# Fitting a nanobody to an Imperialibacter ferredoxin

The starting design is a 117-residue nanobody whose three CDR loops rest on an Imperialibacter protein, the ferredoxin subunit of a nitrite reductase or ring-hydroxylating dioxygenase. All structures and binding changes here are computed predictions, not measurements.

Target: MQWYKVFSSEQAMQNSLTMNKPVKLTAGGKTLCLVMTPKGVFAFHDACPHMRFPLHQGRVNPFGEIVCALHTYRFNMETGEEAEQRGGDLDCCPLEWREDGLYVGVA

Starting design: QLQLVESGGGLVQAGGSMRLSCAASGFTFGGPMGWHRQAPGKQRELVAKIFLDYTDYDDSVKGRFTISRDNTKNTVYLQMNSLKVEDTAVYYCAAMRSLSRDRWDYWGQGTQVTVSS

Predicted starting complex, target first:
């Protein structure tokens, strides 16, 4: 697993992200989706497990789930679990605050 | 190295107030921070959580406890009002280093709060 700095501070993160708005992030040659929510910040591979549609083009619903725009599959961003447990879960990436910023881990 | 040190605990009469402090050293966290408590013979439970400006509370303390933070002092506070004997516990400050797992990775050593009737 390789670690990449995404933000240099909490303020940099808040300046770059809008609450509940998914964004695309590239780290280690991989395309990720990053979401800041009232419960925390979450990162996962951007390709939806169902049909690989970009998850950053989706939305966060009132239950705090990431919703794929193509077929409205819903995923728990904390566990990666798809809401109806049809076998395809998010590929979640760990996020870690270190001395000099927020890092994402990419396998 | 991040360290969390609690202070402000002690003995207080029921109906009284107390403020706990949690000083973080090493760097400022951008992730969730929280207060947990463990009463004798009970499991440790989350009492209050703060992330950015968002707060969340256990139902047993809503309206009585307030979590806040002061980024200039790298400190998180728990203001406890209208204290009850059932609030007696060791209070622990905790932080999430890994944001995507909702897991508390760093813990203070705890401060005793004793509420007498």

Numbering runs sequentially along each chain, not by an antibody scheme. In CDR3, Leu99 lies against target Val41, Leu95 and Trp97, while Arg97 forms a salt bridge with target Glu96. In CDR2, Phe51, Leu52 and Tyr54 cover a patch including target Met19, Met36 and Pro38. CDR1 rests Phe27 on target Arg98 and Glu99, and framework Arg69 pairs with target Glu10. Each step modifies the incumbent, the best design so far.

## Step 1

Leucine in place of Gly31, glutamine in place of Lys49 and isoleucine in place of Leu99: good or bad for binding? Bad, as predicted binding drops, so the starting design stays.

Gly31 and Lys49 only graze the target, whereas Leu99 sits among hydrophobic side chains. Isoleucine branches nearer the backbone and may fit there less well, but the variant has no reliable pose to inspect.

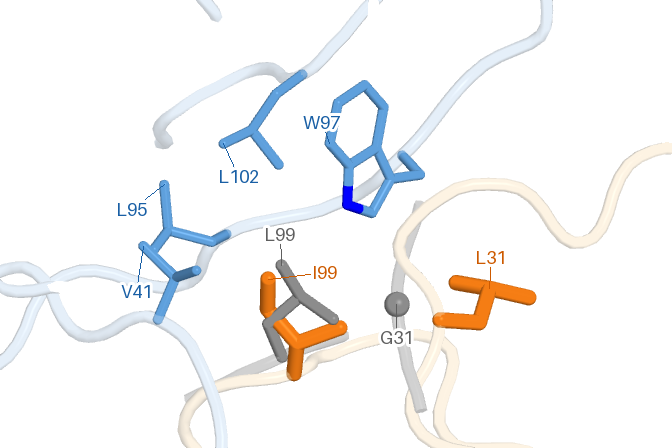
Isoleucine replaces Leu99 and leucine replaces Gly31 near target Val41, Leu95 and Trp97, with old side chains gray, new ones orange and target residues blue. Each close-up shows one of several predicted models, with close polar atoms joined by dashes; the text follows the consensus of the predictions, so the two can differ.

## Step 2

Would asparagine in place of Thr28 and Ser100, with histidine in place of Gly31, improve, impair or maintain binding? It is predicted to improve, and this variant becomes the incumbent.

Ser100 has no steady contact, but Asn100 lies against target Phe42, Pro94 and Leu95 and hydrogen bonds to the target backbone at Cys93 and Leu95. Its amide plausibly supplies reach that serine lacks. Asn28 and His31 also settle against target Trp97, so credit cannot be assigned.

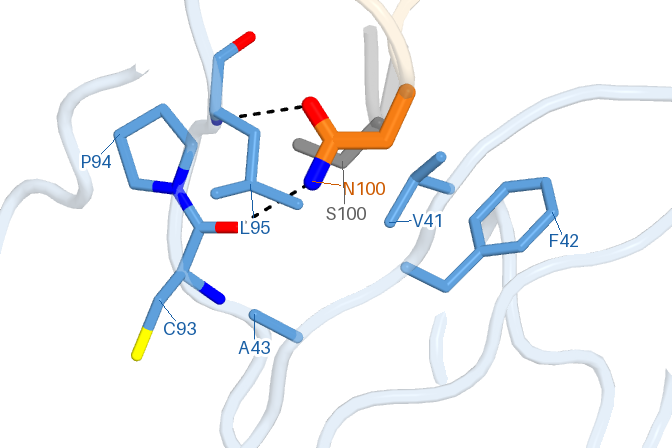
Asparagine replaces Ser100 beside target Phe42, Cys93 and Leu95.

## Step 3

Does threonine in place of Leu52, with leucine in place of Arg97, strengthen or weaken the complex? It greatly weakens the predicted complex, and the incumbent stays.

Leu52 leans on target Glu10 and Gln14, and Arg97 pairs with target Glu96. Threonine offers less nonpolar surface and leucine cannot form a salt bridge; either could explain why no dependable pose emerges.

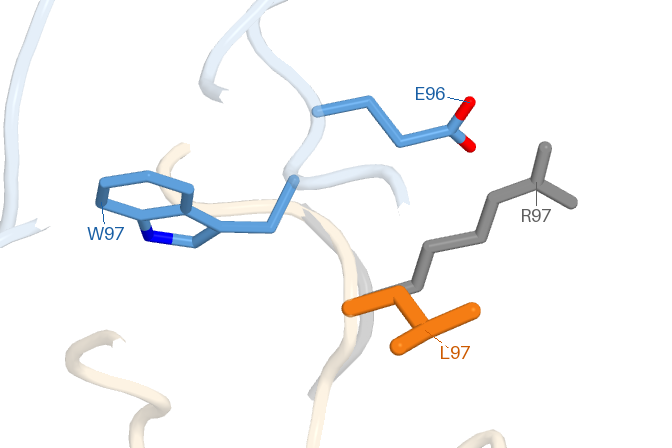
Leucine replaces Arg97 beside target Glu96 and Trp97.

## Step 4

What would you anticipate from serine in place of Asn28, asparagine in place of His31 and phenylalanine in place of Tyr54? A decline in predicted binding, so none is kept.

Binder positions 28 and 31 still touch target Trp97, and the ring at 54 still covers target Met19 and Pro38. These contacts explain little, although binder Ser98 loses its hydrogen bond to the backbone of target Leu95.

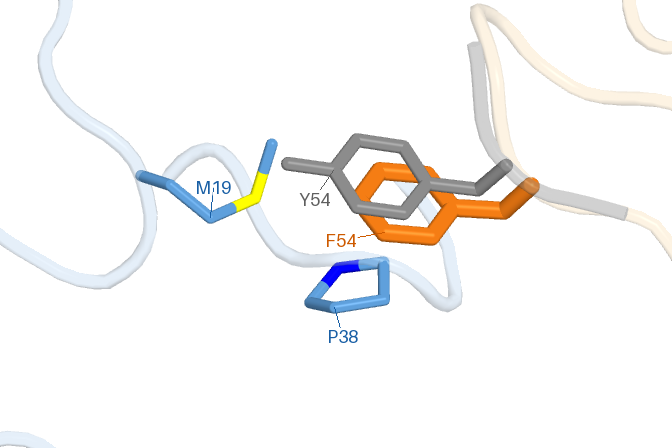
Phenylalanine replaces Tyr54 beside target Met19 and Pro38.

## Step 5

Would a variant with phenylalanine in place of Leu52 and serine in place of Asn100 bind less well than the incumbent? Yes, far weaker binding is predicted, and it is dropped.

No trustworthy pose remains. Serine removes the amide that bonds to the target backbone, while a rigid ring may fit poorly against target Glu10 and Gln14.

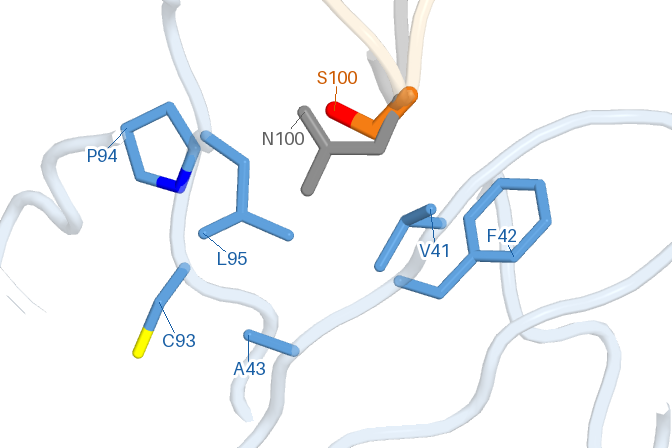
Serine replaces Asn100 near target Phe42, Cys93 and Leu95.

## Step 6

Does binding improve with leucine in place of Phe29, valine in place of Leu52 and glutamine in place of Asn100? No, it is predicted to be much worse, and the incumbent holds.

Phe29 only brushes target Glu10, so suspicion falls on the others. Valine shortens a packing side chain, and glutamine may overshoot asparagine's backbone partners, though the variant cannot be placed reliably.

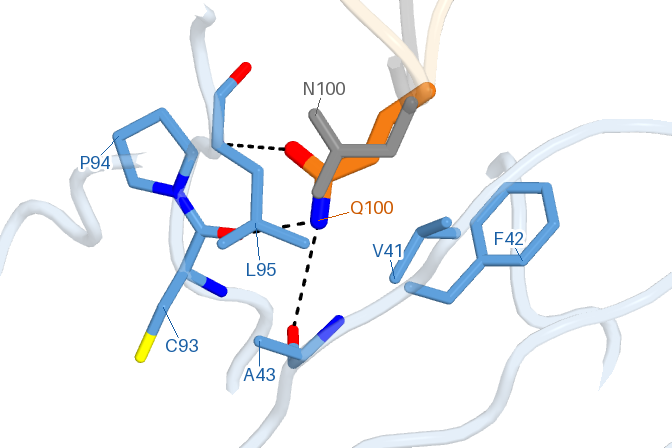
Glutamine replaces Asn100 near target Cys93, Pro94 and Leu95.

## Step 7

Is tryptophan in place of Tyr54, with arginine in place of Ser98, a good or bad idea? A bad one: predicted binding falls sharply, and both are discarded.

Tryptophan still covers target Met19 and Pro38. Arginine trades serine's hydrogen bond to the backbone of target Leu95 for packing and a salt bridge with target Glu96. The lost bond may matter, but the contacts hardly explain so large a fall.

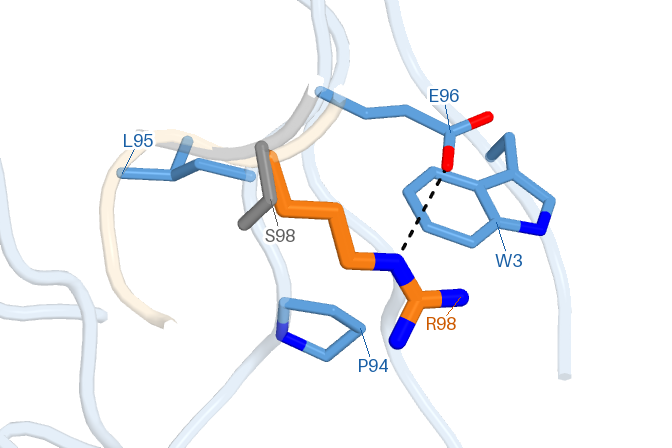
Arginine replaces Ser98 beside target Pro94, Leu95 and Glu96.

## Step 8

What is your estimate for glycine in place of Phe29, threonine in place of Gly30 and histidine in place of Tyr54? Predicted binding is severely impaired, so the incumbent remains.

Thr30 keeps glycine's backbone bonds and adds packing against target Glu10. However, the smaller, more polar His54 loses target Met19, and binder Arg97 loses its backbone bond to target Trp97. These losses may outweigh the added packing.

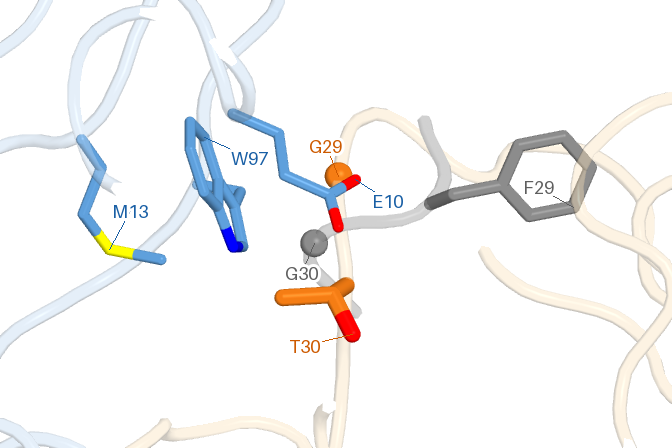
Threonine replaces Gly30 and glycine replaces Phe29 near target Glu10 and Trp97.

## Step 9

Is the complex stronger or weaker with glutamine in place of Phe51 and histidine in place of Asp102? It is computed to be far weaker, and neither is kept.

Removing the negative charge of Asp102 near target Glu78 looks helpful, yet no credible pose results. The likelier cost is the ring of Phe51, whose flat contact with target Lys39 and Gly40 a flexible amide may not reproduce.

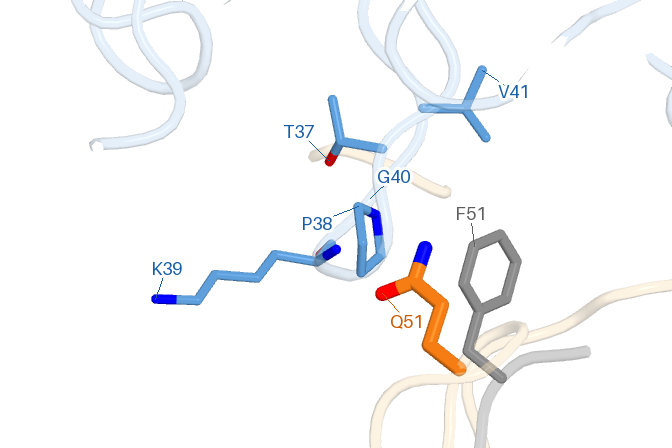
Glutamine replaces Phe51 beside target Lys39 and Gly40.

## Step 10

If you tried serine in place of Phe29 and glutamine in place of Met96, what would you expect? An improvement in predicted binding, and both replacements join the incumbent.

Where phenylalanine skims target Glu10, serine hydrogen bonds to it, although binder Gly30 loses its own bond there. A hydroxyl plausibly suits this acidic neighbor better. Binder position 96 makes no steady contact either way, but could contribute indirectly.

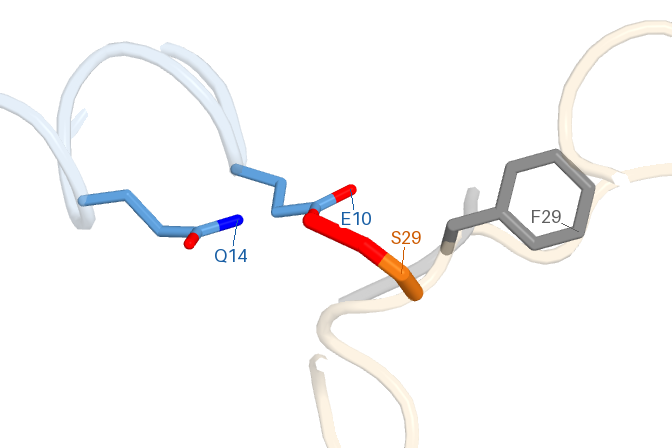
Serine replaces Phe29 near target Glu10 and Gln14.

## Step 11

Should one anticipate weaker binding with aspartate in place of Asn28 and Leu99, and proline in place of Leu52? Yes, the prediction is much weaker, with no settled pose, and the incumbent stands.

Asn28 now touches target Glu10, which could repel aspartate. Leu99 nestles among target Val41, Trp97 and Leu102, where burying a charge is probably costly. Proline may also distort CDR2.

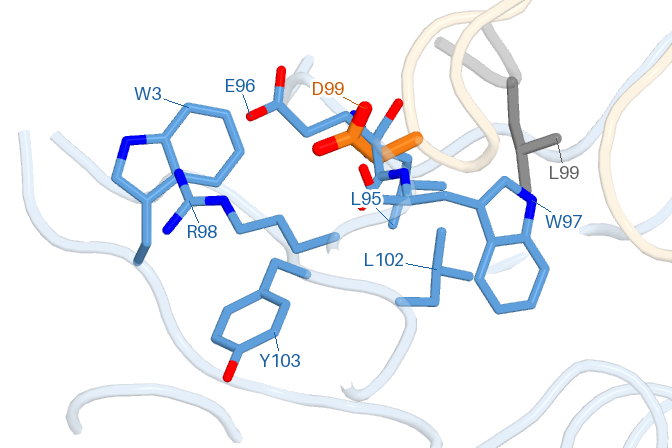
Aspartate replaces Leu99 near target Leu95, Trp97 and Leu102, with the variant laid onto the earlier design's pose.

## Step 12

Does glycine in place of Ser98, with serine in place of Asn100, improve binding? No, modelled binding worsens, and both are set aside.

Glycine lacks the hydroxyl that bonds to the backbone of target Leu95. Ser100 still reaches target Phe42 and Leu95 but loses target Cys93 and Pro94. Together they appear to thin the hydrogen bonding of CDR3.

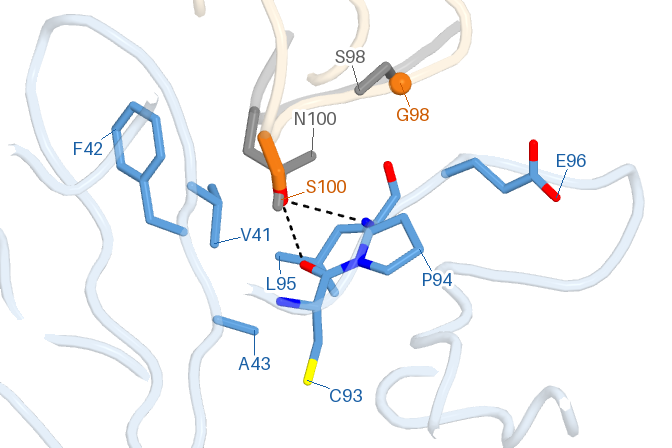
Serine replaces Asn100 and glycine replaces Ser98 along target Cys93 to Glu96.

## Step 13

Tryptophan in place of Tyr54 and asparagine in place of Arg97: good or bad for binding? Bad, since predicted affinity drops; the incumbent stays.

Asparagine preserves the backbone bond to target Trp97 but gives up the salt bridge with target Glu96. Tryptophan keeps tyrosine's partners, while nearby Phe51 and Asp56 lose hold of target Lys39. Lost charge pairing is a plausible cause.

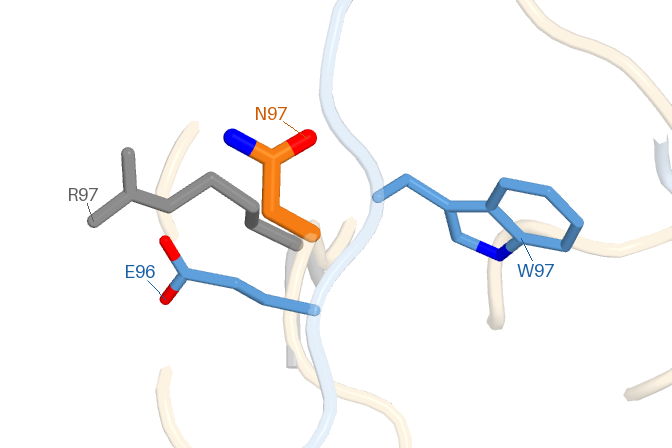
Asparagine replaces Arg97 beside target Glu96 and Trp97.

## Step 14

Would leucine in place of Phe51 and glycine in place of Leu52 improve, impair or maintain binding? They are predicted to impair it greatly and are not retained.

Phe51 spans target Pro38 to Gly40, and Leu52 meets target Gln14 and Met36. Shrinking both probably strips CDR2 of much of its packing surface, and no convincing pose is found.

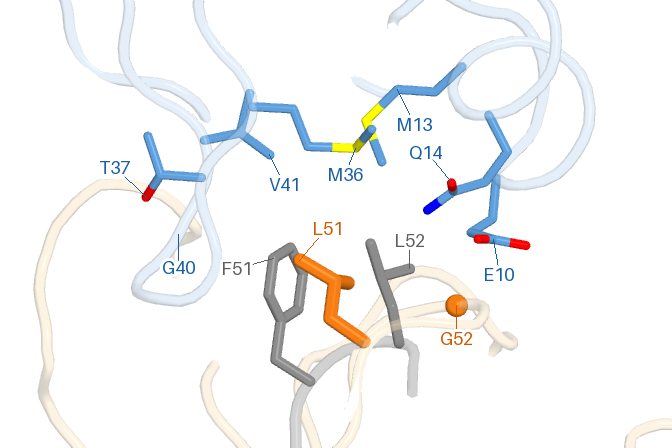
Leucine replaces Phe51 and glycine replaces Leu52 near target Gln14, Met36 and Gly40.

## Step 15

Does tyrosine in place of Asn28, with tryptophan in place of His31 and Tyr54, strengthen or weaken the complex? It weakens the modelled complex, leaving the incumbent unchanged.

The tryptophans find no new partners, and Tyr28 only grazes target Glu10, where asparagine rests. Binder Phe51 and Asp56 again lose target Lys39, suggesting that the added bulk disturbs neighboring contacts.

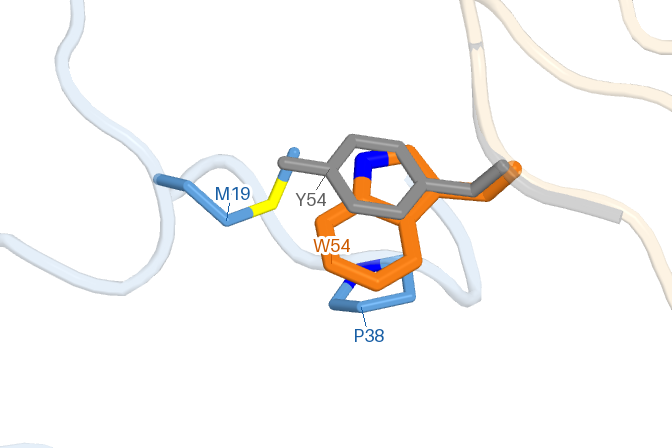
Tryptophan replaces Tyr54 beside target Met19 and Pro38.

## Step 16

What outcome would you anticipate from isoleucine in place of Tyr54 and phenylalanine in place of Leu99? Essentially no change in predicted binding, so the incumbent is retained.

Phenylalanine occupies leucine's hydrophobic site, and binder Arg101 gains a salt bridge with target Glu78. Meanwhile Ile54 loses target Met19, and CDR3 gives up hydrogen bonds to the target backbone. Gains and losses seem to cancel.

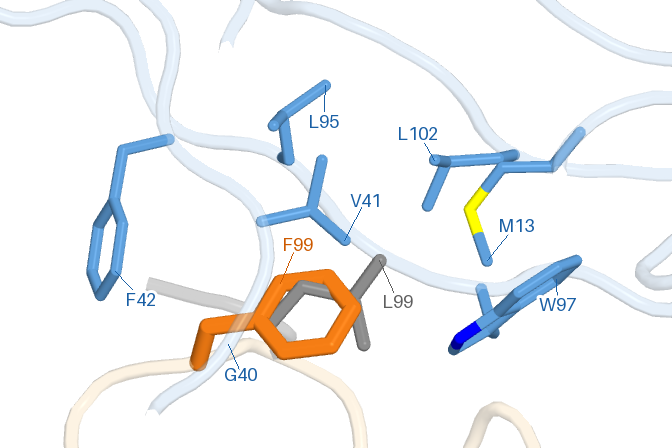
Phenylalanine replaces Leu99 among target Val41, Trp97 and Leu102.

## Step 17

Would the design bind less well with phenylalanine in place of both Ser29 and Tyr54? Yes, weaker binding is predicted, and neither replacement is kept.

Phe54 preserves the ring contacts, but Phe29 cannot make serine's hydrogen bond to target Glu10. Binder Arg69 pairs with that glutamate instead, apparently without compensating. This supports a role for Ser29 but does not isolate it.

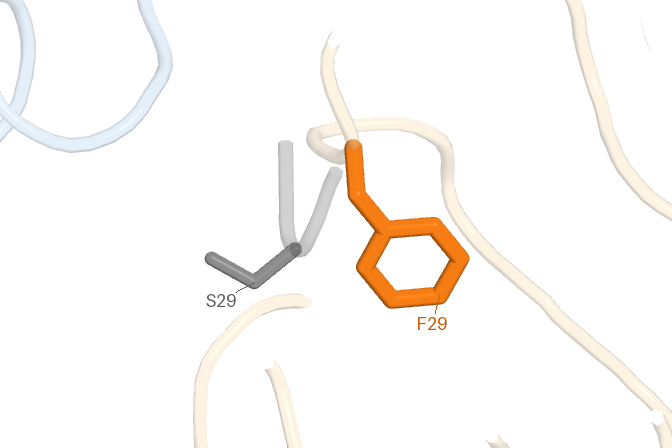
Phenylalanine replaces Ser29, with the old binder laid onto the new pose.

## Step 18

Does valine in place of both Leu99 and Asn100 improve binding? No, computed binding is far worse, and the incumbent holds.

Val99 retains target Val41 but loses target Trp97 and Leu102, along with leucine's backbone bonds. Val100 has no amide and merely skims the surface. Valine seems too short for the first site and too nonpolar for the second.

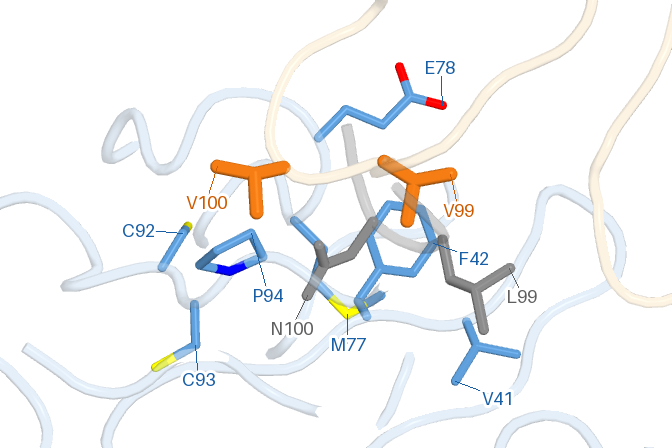
Valines replace Leu99 and Asn100 near target Val41, Phe42 and Pro94, with the old binder laid onto the new pose.

## Step 19

Is proline in place of Arg97, with histidine in place of Asn100, a good or bad idea? A bad one, as predicted binding declines, and both are dropped.

Proline keeps the backbone bond to target Trp97 but cannot pair with target Glu96. Histidine still bonds to target Leu95 yet loses target Phe42 and Cys93. Each seems to do only part of its predecessor's job.

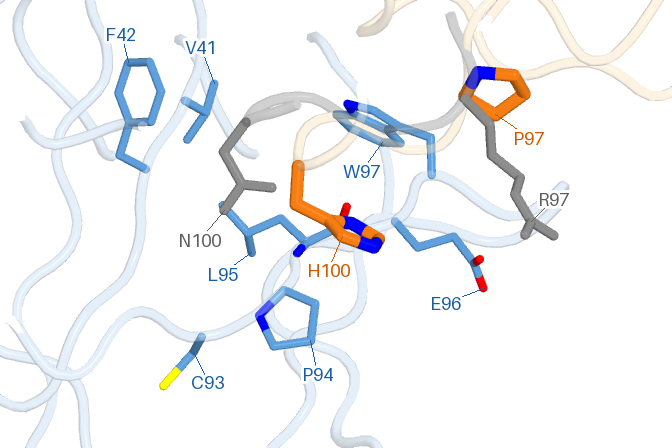
Proline replaces Arg97 and histidine replaces Asn100 along target Cys93 to Trp97.

## What this target wants from a binder

The best design comes from step 10 and is predicted to bind far better than the start, with moderate confidence in its interface. It carries Asn28, Ser29, His31, Gln96 and Asn100.

Final design: QLQLVESGGGLVQAGGSMRLSCAASGFNSGHPMGWHRQAPGKQRELVAKIFLDYTDYDDSVKGRFTISRDNTKNTVYLQMNSLKVEDTAVYYCAAQRSLNRDRWDYWGQGTQVTVSS

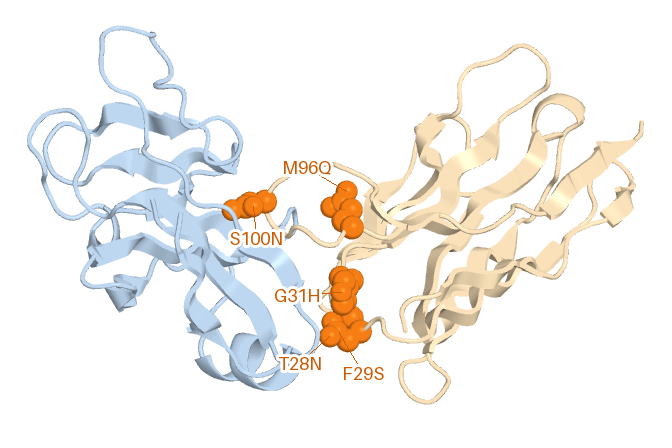
The final complex shows the target in pale blue and the binder in pale orange, with side chains that differ from the start as orange spheres.

The predictions favor a CDR3 that follows the target backbone. They prefer a positive Arg97 opposite target Glu96, a small hydroxyl at Ser98, and the amide of Asn100 bonding to target Cys93 and Leu95. Binder position 99 suits a sizable hydrophobe, leucine or perhaps phenylalanine, against target Val41, Trp97 and Leu102.

In CDR2 they favor nonpolar packing from Phe51, Leu52 and Tyr54, with Asp56 paired to target Lys39. In CDR1 they favor a small hydrogen bond donor, Ser29, facing target Glu10, and the ring of His31 against target Trp97.

They disfavor replacing binder Phe51 or Leu52, putting a charged or beta-branched residue at 99, removing the charge at 97, and exchanging Ser98 or Asn100. Because every step combines replacements, these preferences are inferences from recurring patterns.